Researcher: The surface this minibinder covers is a largely hydrophobic stretch of helices near the target's N-terminus, together with neighbouring loops. The target is a Peptidase M23 domain-containing protein from the Parcubacteria group.

Its sequence is: MKSFLLKLYQRRLLPMDELIKVADDPIWDNKKSQNIYSFPLLSDRDWLAVGKKIARGISADQIYRVGNFLTAVSPQSHIGPYKHAIDFLVPDGTKILAAADGKVVEFCECHSVWGDDEKFRDKLNFITLEHANGEYSQCCHLAWRSVSDLGLQKGDKVLAGQQIGIVGKTGWTDREHLHFLVFRIDKLIGNPFPFYSVQIRFK

The starting binder, 83 residues long, is: MTFEEKLKALPEELGAQISRDLEDNEAAKDRHIKAIKENPNLSEEEKQRKIAFVKMVNVSKNQKIKDMVDELLEIQKKMKEEQ

Co-folded model of the target and the binder:
């Protein structure tokens, strides 16, 4: 007779083969945010010109304009639950703003290294905010200690437009940018990922 | 506690099943990556994207298992406290 704990474990998992089939489902293509977000960046300079300098070496079909910012797709990382992530091509030192009213639910700011190699994946600084309607935003590649230096901590409420960090090259990256996504938590049994990104509606 | 210590704190059959499942996950990942590399109908860019996706699924499933081990240990602890 299988133990109670073994039965609980077995009910919550699908085989890798099945997860790969489910996760390749195009269901991710058409989900839009319920909230309307402000940009996580000030529109206070010629960001298109700045972005063009950073974009050197990126194929033209991978570069898009979003608002006043130049952005890049990342075909190897903007996949699955990260499909709708946006890479804003902005320099180190750029202020990062809360895209909506929310609460700080998690951040990491202890890293100060980067590289274009997957060994740097776990060396990422980030901040995650909880917003209305069960949506979360995450800003990645934060500079070392850029959250706590603002006096922020887990549980703090923030307002749209409030500074929540500073862009800095940390983790797996090859250039200066802000990686930004909005996502919802997915608690369905059998889903290969605990969250999915949404197409962001900007003000 | 280390992950190995956590497995040993669970019932022996469950710990063994978890270890086997992690090994099977790695084998499935390797099998899928090989099939992608050998597929003549995929461009190199498509291969790189699909391989990255298989690795991402593998990481996600392994993390789910690790989180479930912590949850199962907590349930076990509560069951012992109620006796």
């Amino acid at each position: 007779m299988k133990s109670f704990l073994l039965k609980l474990y077995q009910r919550r998992l699908l085989p890798m083969d099945e997860l790969i089939k489910v996760a390749d489902d195009p269901i991710w293509d058409n989900k839009k945010s319920q909230n309307i977000y402000s940009f996580p960046l000030l529109s206070d300079r010629d960001w298109l010109a700045v972005g063009k300098k950073i974009a050197r070496g990126i194929s033209a079909d991978q570069i898009y304009r979003v608002g006043n910012f130049l952005t890049a797709v990342s075909p190897q990382s903007h996949i699955g639950p990260y499909k709708h992530a946006i890479d804003f091509l902005v320099p180190d030192g750029t202020k990062i703003l809360a895209a909506a009213d929310g609460k700080v639910v998690e951040f990491c700011e202890c890293h100060s290294v980067w590289g274009d190699d997957e060994k740097f994946r776990d060396k990422l600084n980030f901040i995650t905010l909880e917003h209305a309607n069960g949506e979360y935003s995450q800003c990645c590649h934060l500079a070392w200690r850029s959250v706590s230096d603002l006096g922020l901590q887990k549980g703090d409420k923030v307002l749209a437009g409030q500074q929540i960090g500073i862009v800095g090259k940390t983790g797996w990256t090859d250039r200066e940018h802000l990686h930004f996504l909005v996502f919802r938590i997915d608690k369905l049994i059998g889903n290969p990922f605990p969250f999915y990104s949404v197409q962001i509606r900007f003000k | 506690m280390t992950f190995e210590e956590k497995l040993k704190a669970l019932p022996e059959e469950l710990g063994a099943q978890i270890s086997r499942d992690l090994e099977d996950n790695e084998a499935a990942k390797d099998r899928h990556i090989k099939a992608i590399k050998e597929n003549p109908n995929l461009s190199e860019e498509e291969k790189q994207r699909k391989i990255a996706f298989v690795k991402m699924v593998n990481v996600s499933k392994n993390q789910k298992i690790k989180d479930m081990v912590d949850e199962l240990l907590e349930i076990q602890k509560k069951m012992k406290e109620e006796q």

Modeller: The binder meets that surface mainly through its second and third helices. All structures and outcomes here are computed predictions, not laboratory measurements. Each round mutates the working design, meaning the best binder so far, and is judged against it.

Researcher: Is Ser60→Arg tolerated without loss of affinity?

Modeller: Yes, predicted affinity is about unchanged, and the working design keeps serine. In helix 3, Ser60 hydrogen-bonds to the backbone of target Pro192 and rests against Phe193. Arginine still meets Phe193 but bonds to target Tyr82 instead, plausibly an even trade, although binder Asn25 and Lys61 lose contact with target Met16.

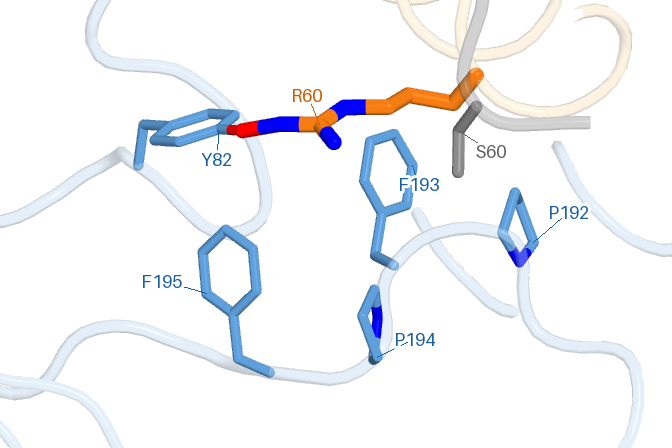
Ser60→Arg is shown near target Tyr82, Pro192 and Phe193, with the old side chain gray, the new one orange and target residues blue. Throughout, dashed lines are the polar contacts of just the one model drawn; the description keeps to bonds found in a majority of the models.

Researcher: Is Glu13→Ala better, worse or a tie?

Modeller: A predicted tie, so Glu13 stays. This helix 2 glutamate lies against target Leu6, while alanine makes no lasting contact with the target. That contact seems to contribute little.

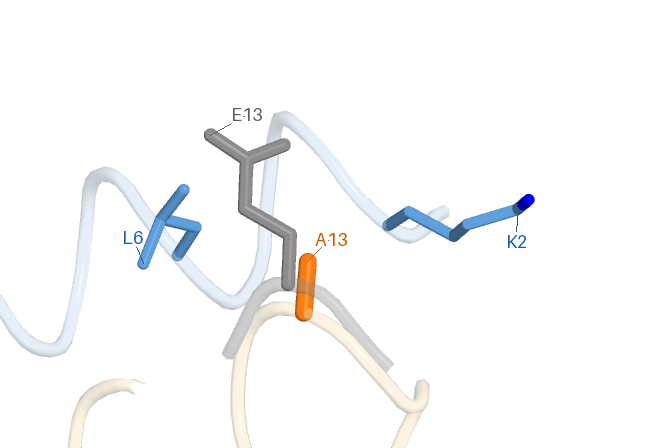
Glu13→Ala is shown with target Lys2 and Leu6.

Researcher: Does Val54→Ala retain, exceed or fall short of the working design's binding?

Modeller: It falls short in the prediction and is dropped. Val54, in helix 3, sits against target Ile20. The alanine variant cannot be placed reliably on the target, so its contacts are unknown. Removing valine's branches probably leaves a gap beside that hydrophobic isoleucine.

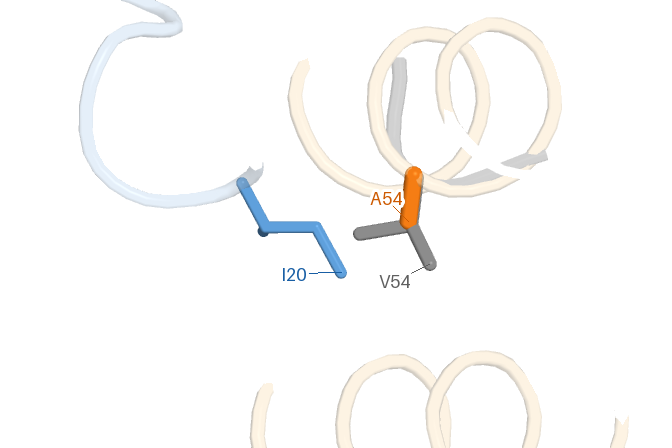
Val54→Ala is shown with target Ile20.

Researcher: Are Asn58→Val and Met68→Leu tolerated together?

Modeller: Yes, and predicted affinity even improves, so both enter the working design. In helix 3, valine keeps asparagine's contact with target Met16, offering a nonpolar partner to a nonpolar side chain. Leucine keeps methionine's contacts with target Tyr9 and Arg12 but loses Leu13. The better hydrophobic match or leucine's lower flexibility could help, but neither mutation can be credited alone.

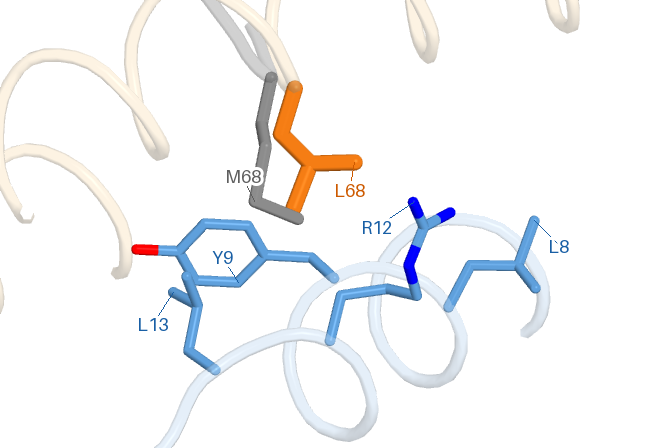
Met68→Leu is shown with target Tyr9, Arg12 and Leu13.

Researcher: How would you tag Leu72→Ile: better, worse or tie?

Modeller: Tie, as modelled, and leucine remains. From helix 3, Leu72 reaches target Leu5, Leu8 and Tyr9. Isoleucine misses Leu8, and binder Ile75 comes away from Leu5. A similarly sized hydrophobic side chain apparently serves about as well despite its different branching.

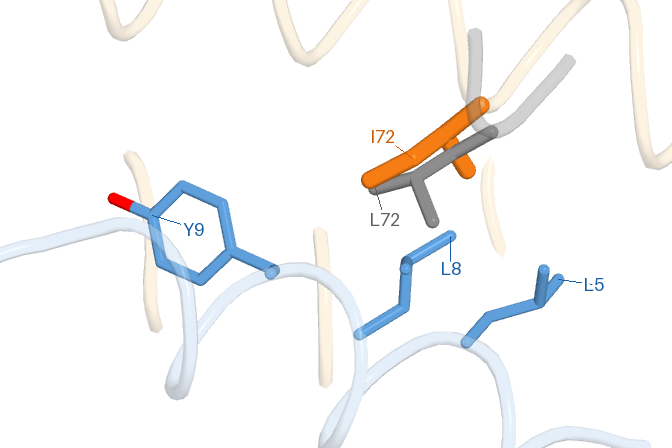
Leu72→Ile is shown with target Leu5, Leu8 and Tyr9.

Researcher: Does His32→Tyr match the working design's binding, exceed it or fall short?

Modeller: It is predicted to match it, and histidine stays. Both rings hydrogen-bond from helix 2 to target Asp17 and lean on Ile20. Tyrosine also lies against Asp17, with no evident benefit. The shared combination of a ring and a hydrogen-bonding group may be what counts.

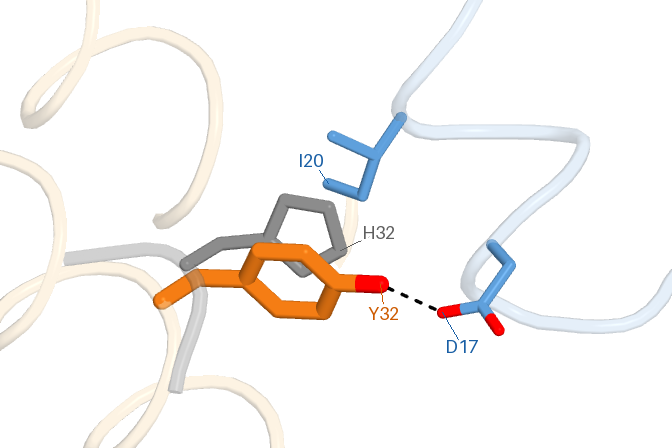
His32→Tyr is shown with target Asp17 and Ile20.

Researcher: Can the binder take Lys61→Gly without losing affinity?

Modeller: Yes, computed affinity actually rises, and Gly61 is carried forward. The lysine, in helix 3, hydrogen-bonds to the backbone of target Leu14 and contacts Met16 and Leu19. Glycine only grazes Met16 and usually destabilizes helices. The contacts don't explain this gain, though removing a long, charged side chain from hydrophobic surroundings might ease the fit.

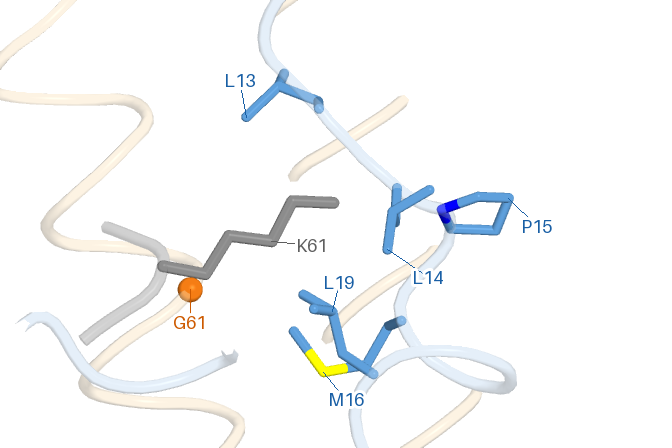
Lys61→Gly is shown with target Leu14, Met16 and Leu19.

Researcher: Better, worse or tie for Leu14→Tyr with Asn25→Met?

Modeller: Far worse in the prediction, and both are discarded. In helix 2, binder Leu14 nestles among target Leu5, Leu6 and Tyr9, while binder Asn25 touches target Met16. The variant has no dependable bound arrangement. A bulkier, more polar tyrosine may not fit the leucine's niche, but the methionine could also be responsible.

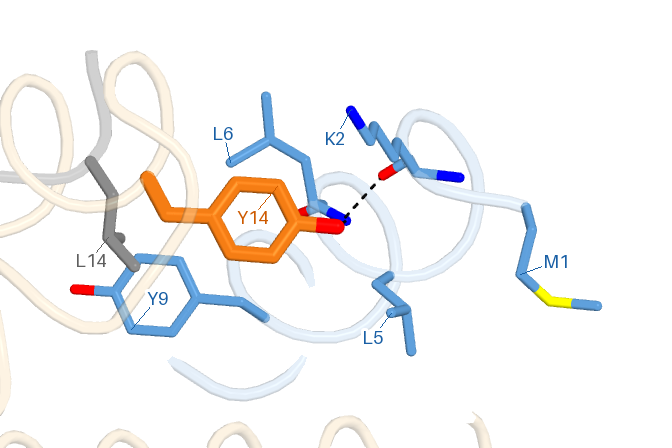
Leu14→Tyr is shown with target Leu5, Leu6 and Tyr9.

Researcher: Does Ser60→Val retain the working design's binding, exceed it or fall short?

Modeller: Predicted binding falls short, so serine stays. Valine still touches target Phe193 but has no hydroxyl for the backbone of Pro192, and binder Phe53 loses its contact with Phe193. Since arginine finds another hydrogen bond and ties, this position seems to favor a side chain that can donate one.

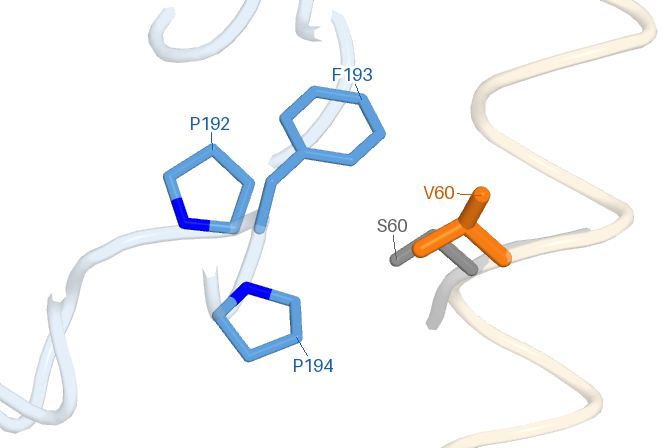
Ser60→Val is shown with target Pro192, Phe193 and Pro194.

Researcher: Are Phe53→Asn and Glu71→Asp tolerated without loss of affinity?

Modeller: No, modelled affinity drops, and neither helix 3 mutation is kept. Phe53 contacts target Ala23, Ile79, Gly80 and Phe193, which the small, polar asparagine only skims. Glu71 forms a salt bridge with target Arg12, while the shorter aspartate holds no stable contact. Either loss could matter, and a new salt bridge from binder Lys50 to target Asp24 evidently doesn't compensate.

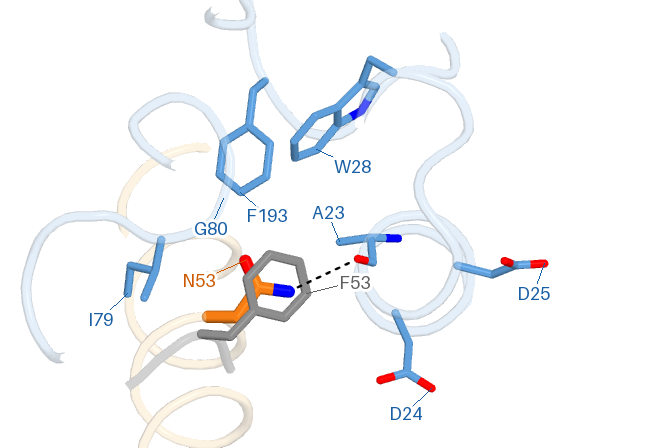
Phe53→Asn is shown with target Ala23, Asp24, Ile79, Gly80 and Phe193.

Researcher: Which tag fits Gln17→Phe with Ala52→Leu: better, worse or tie?

Modeller: Worse, by prediction, so the working design stands. In helix 2, phenylalanine extends glutamine's contact with target Leu6 to Tyr9 and Gln10. In helix 3, Ala52 brushes target Gln76 and Ile79, and leucine brushes only Gln76. Binder Val57, Ile65 and Leu68 gain contacts with target Pro192, Tyr9 and Leu13 respectively, while binder Glu13 leaves Leu6. These mostly added contacts don't account for the decline.

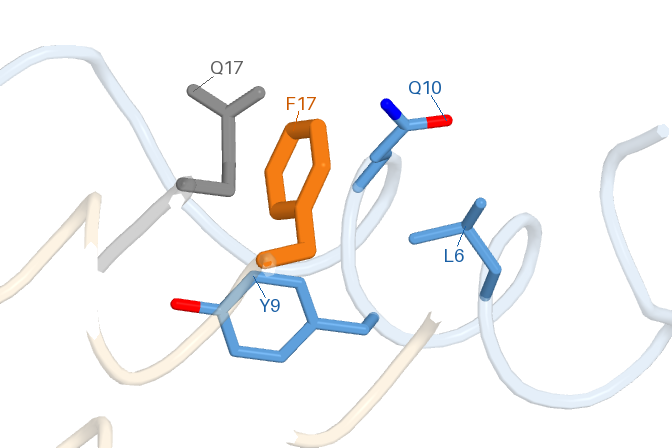
Gln17→Phe is shown with target Leu6, Tyr9 and Gln10.

Researcher: Does Phe53→Leu retain, exceed or fall short of the working design's binding?

Modeller: It exceeds it by a large predicted margin, and Leu53 is adopted. Leucine keeps target Ala23 and Phe193, gives up Ile79 and Gly80, and adds Asp24. Binder Arg49 and Lys50 gain salt bridges to that aspartate, and binder Val57 reaches target Pro192. A smaller, still hydrophobic side chain may let helix 3 settle more snugly while filling space that asparagine leaves open.

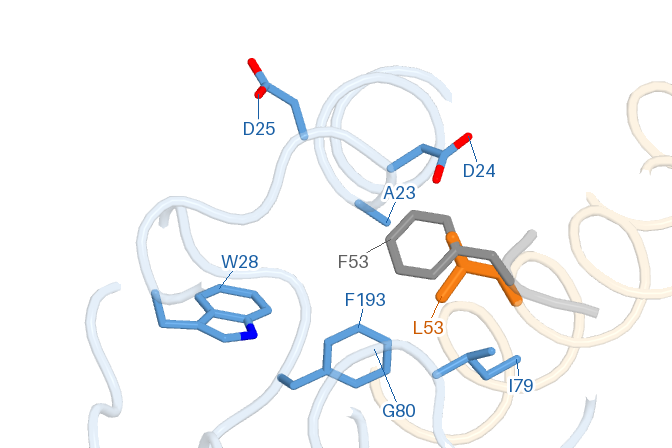
Phe53→Leu is shown with target Ala23, Asp24, Ile79, Gly80 and Phe193.

Researcher: Is Met56→Ala tolerated?

Modeller: Yes, with expected affinity about the same, so methionine remains. From helix 3 it spans target Ile79, Tyr82 and Phe193. Alanine holds only Phe193, and binder Arg49 also loses Ile79. Contact with the loop carrying Ile79 and Tyr82 appears dispensable here.

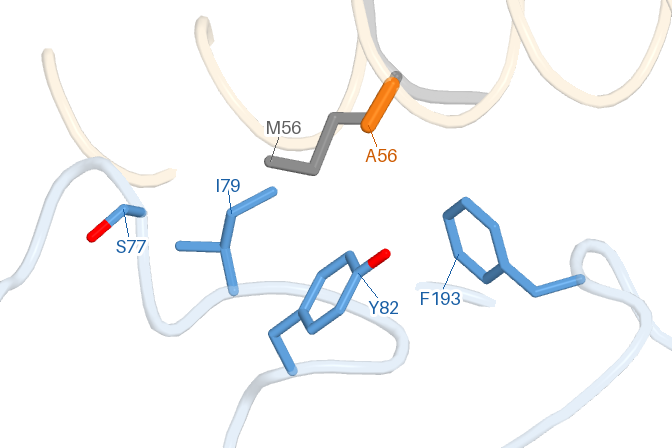
Met56→Ala is shown with target Ile79, Tyr82 and Phe193.

Researcher: And Glu13→Ile: better, worse or tie?

Modeller: A computed tie, and it isn't kept. Isoleucine makes only glancing contact with target Leu6, where glutamate rests against it. Together with the alanine result, this suggests a peripheral position with little preference for charge or hydrophobicity.

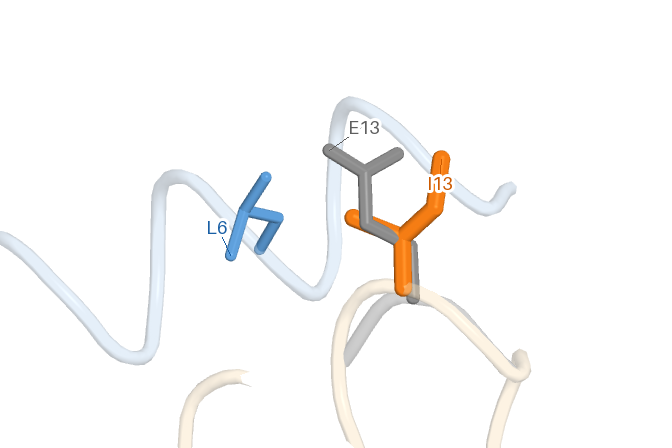
Glu13→Ile is shown with target Leu6.

Researcher: Does Ile75→Glu equal, exceed or fall short of the working design's binding?

Modeller: It exceeds it in the prediction, so Glu75 joins the working design. Near the end of helix 3, isoleucine contacts target Leu5, and glutamate reaches Phe4 as well. Binder Leu72 picks up Leu5, while binder Glu13 loses target Leu6 and binder Arg49 loses its salt bridge to target Asp24. Glutamate forms no salt bridge with the target. Perhaps its methylene groups supply the packing while its charge faces water.

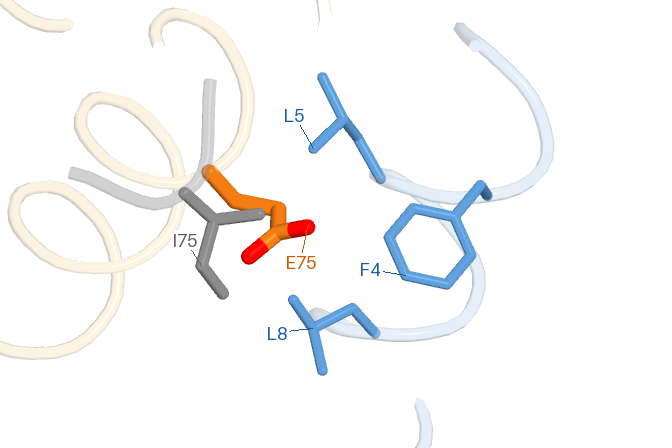
Ile75→Glu is shown with target Phe4, Leu5 and Leu8.

Researcher: Is Arg49→Lys tolerated without loss of affinity?

Modeller: Yes, predicted affinity is essentially level, and arginine stays. This helix 3 position keeps its positive charge and shifts its contact from target Ile79 to Pro75. Exactly where it touches that loop seems unimportant.

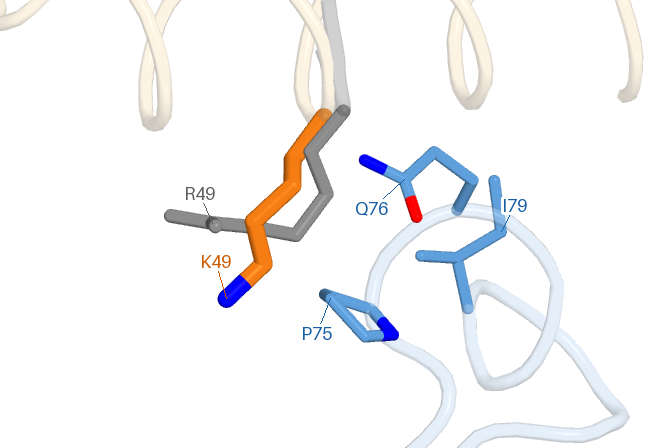
Arg49→Lys is shown with target Pro75, Gln76 and Ile79.

Researcher: Would you call His32→Leu better, worse or a tie?

Modeller: Worse, as modelled, so histidine is retained. Leucine cannot make histidine's hydrogen bond to target Asp17 and scarcely reaches either Asp17 or Ile20. Binder Met56 also loses target Pro81. Given the tie with tyrosine, the missing hydrogen bond, the missing ring or both probably explain the drop.

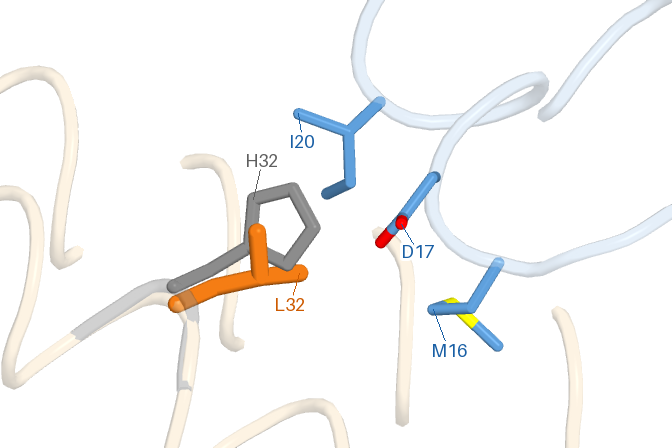
His32→Leu is shown with target Met16, Asp17 and Ile20.

Researcher: Which design comes out best overall?

Modeller: The one carrying Phe53→Leu, Asn58→Val, Lys61→Gly, Met68→Leu and Ile75→Glu. It is predicted to bind far better than the starting design, and its interface is modelled with confidence.

Its sequence is: MTFEEKLKALPEELGAQISRDLEDNEAAKDRHIKAIKENPNLSEEEKQRKIALVKMVVVSGNQKIKDLVDELLEEQKKMKEEQ

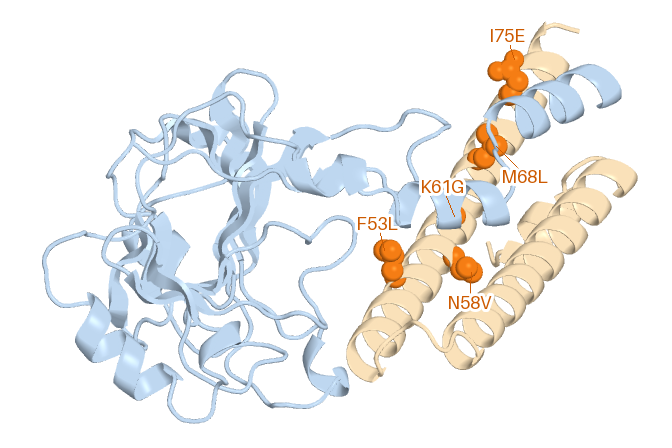
The whole final complex is shown with the target pale blue, the binder pale orange and the side chains that differ from the start as orange spheres.

Researcher: What does this target want from a binder?

Modeller: The predictions favor medium-sized aliphatic side chains along its hydrophobic surface. Binder Leu14, Leu68 and Leu72 gather around target Tyr9, Val58 meets target Met16, and Val54 and Val57 cover target Ile20. The clearest gain comes from leucine at binder position 53, against target Ala23, Asp24 and Phe193.

Around that core, they favor a hydrogen-bonding ring at binder position 32 for target Asp17, and a hydrogen-bond donor at 60. Binder Arg31, Lys50 and Glu71 form salt bridges with target Asp17, Asp24 and Arg12 respectively, though none is mutated alone. Glycine is preferred to lysine at binder position 61 and glutamate to isoleucine at 75, while 13, 49 and 56 accept the substitutions tried.

The predictions argue against shrinking binder Val54 to alanine or putting purely aliphatic side chains at 32 or 60. They also disfavor Tyr14 with Met25, Asn53 with Asp71, and Phe17 with Leu52 in the binder, each judged only as a pair. On this surface, matching side-chain size and polarity appears to matter more than adding contacts.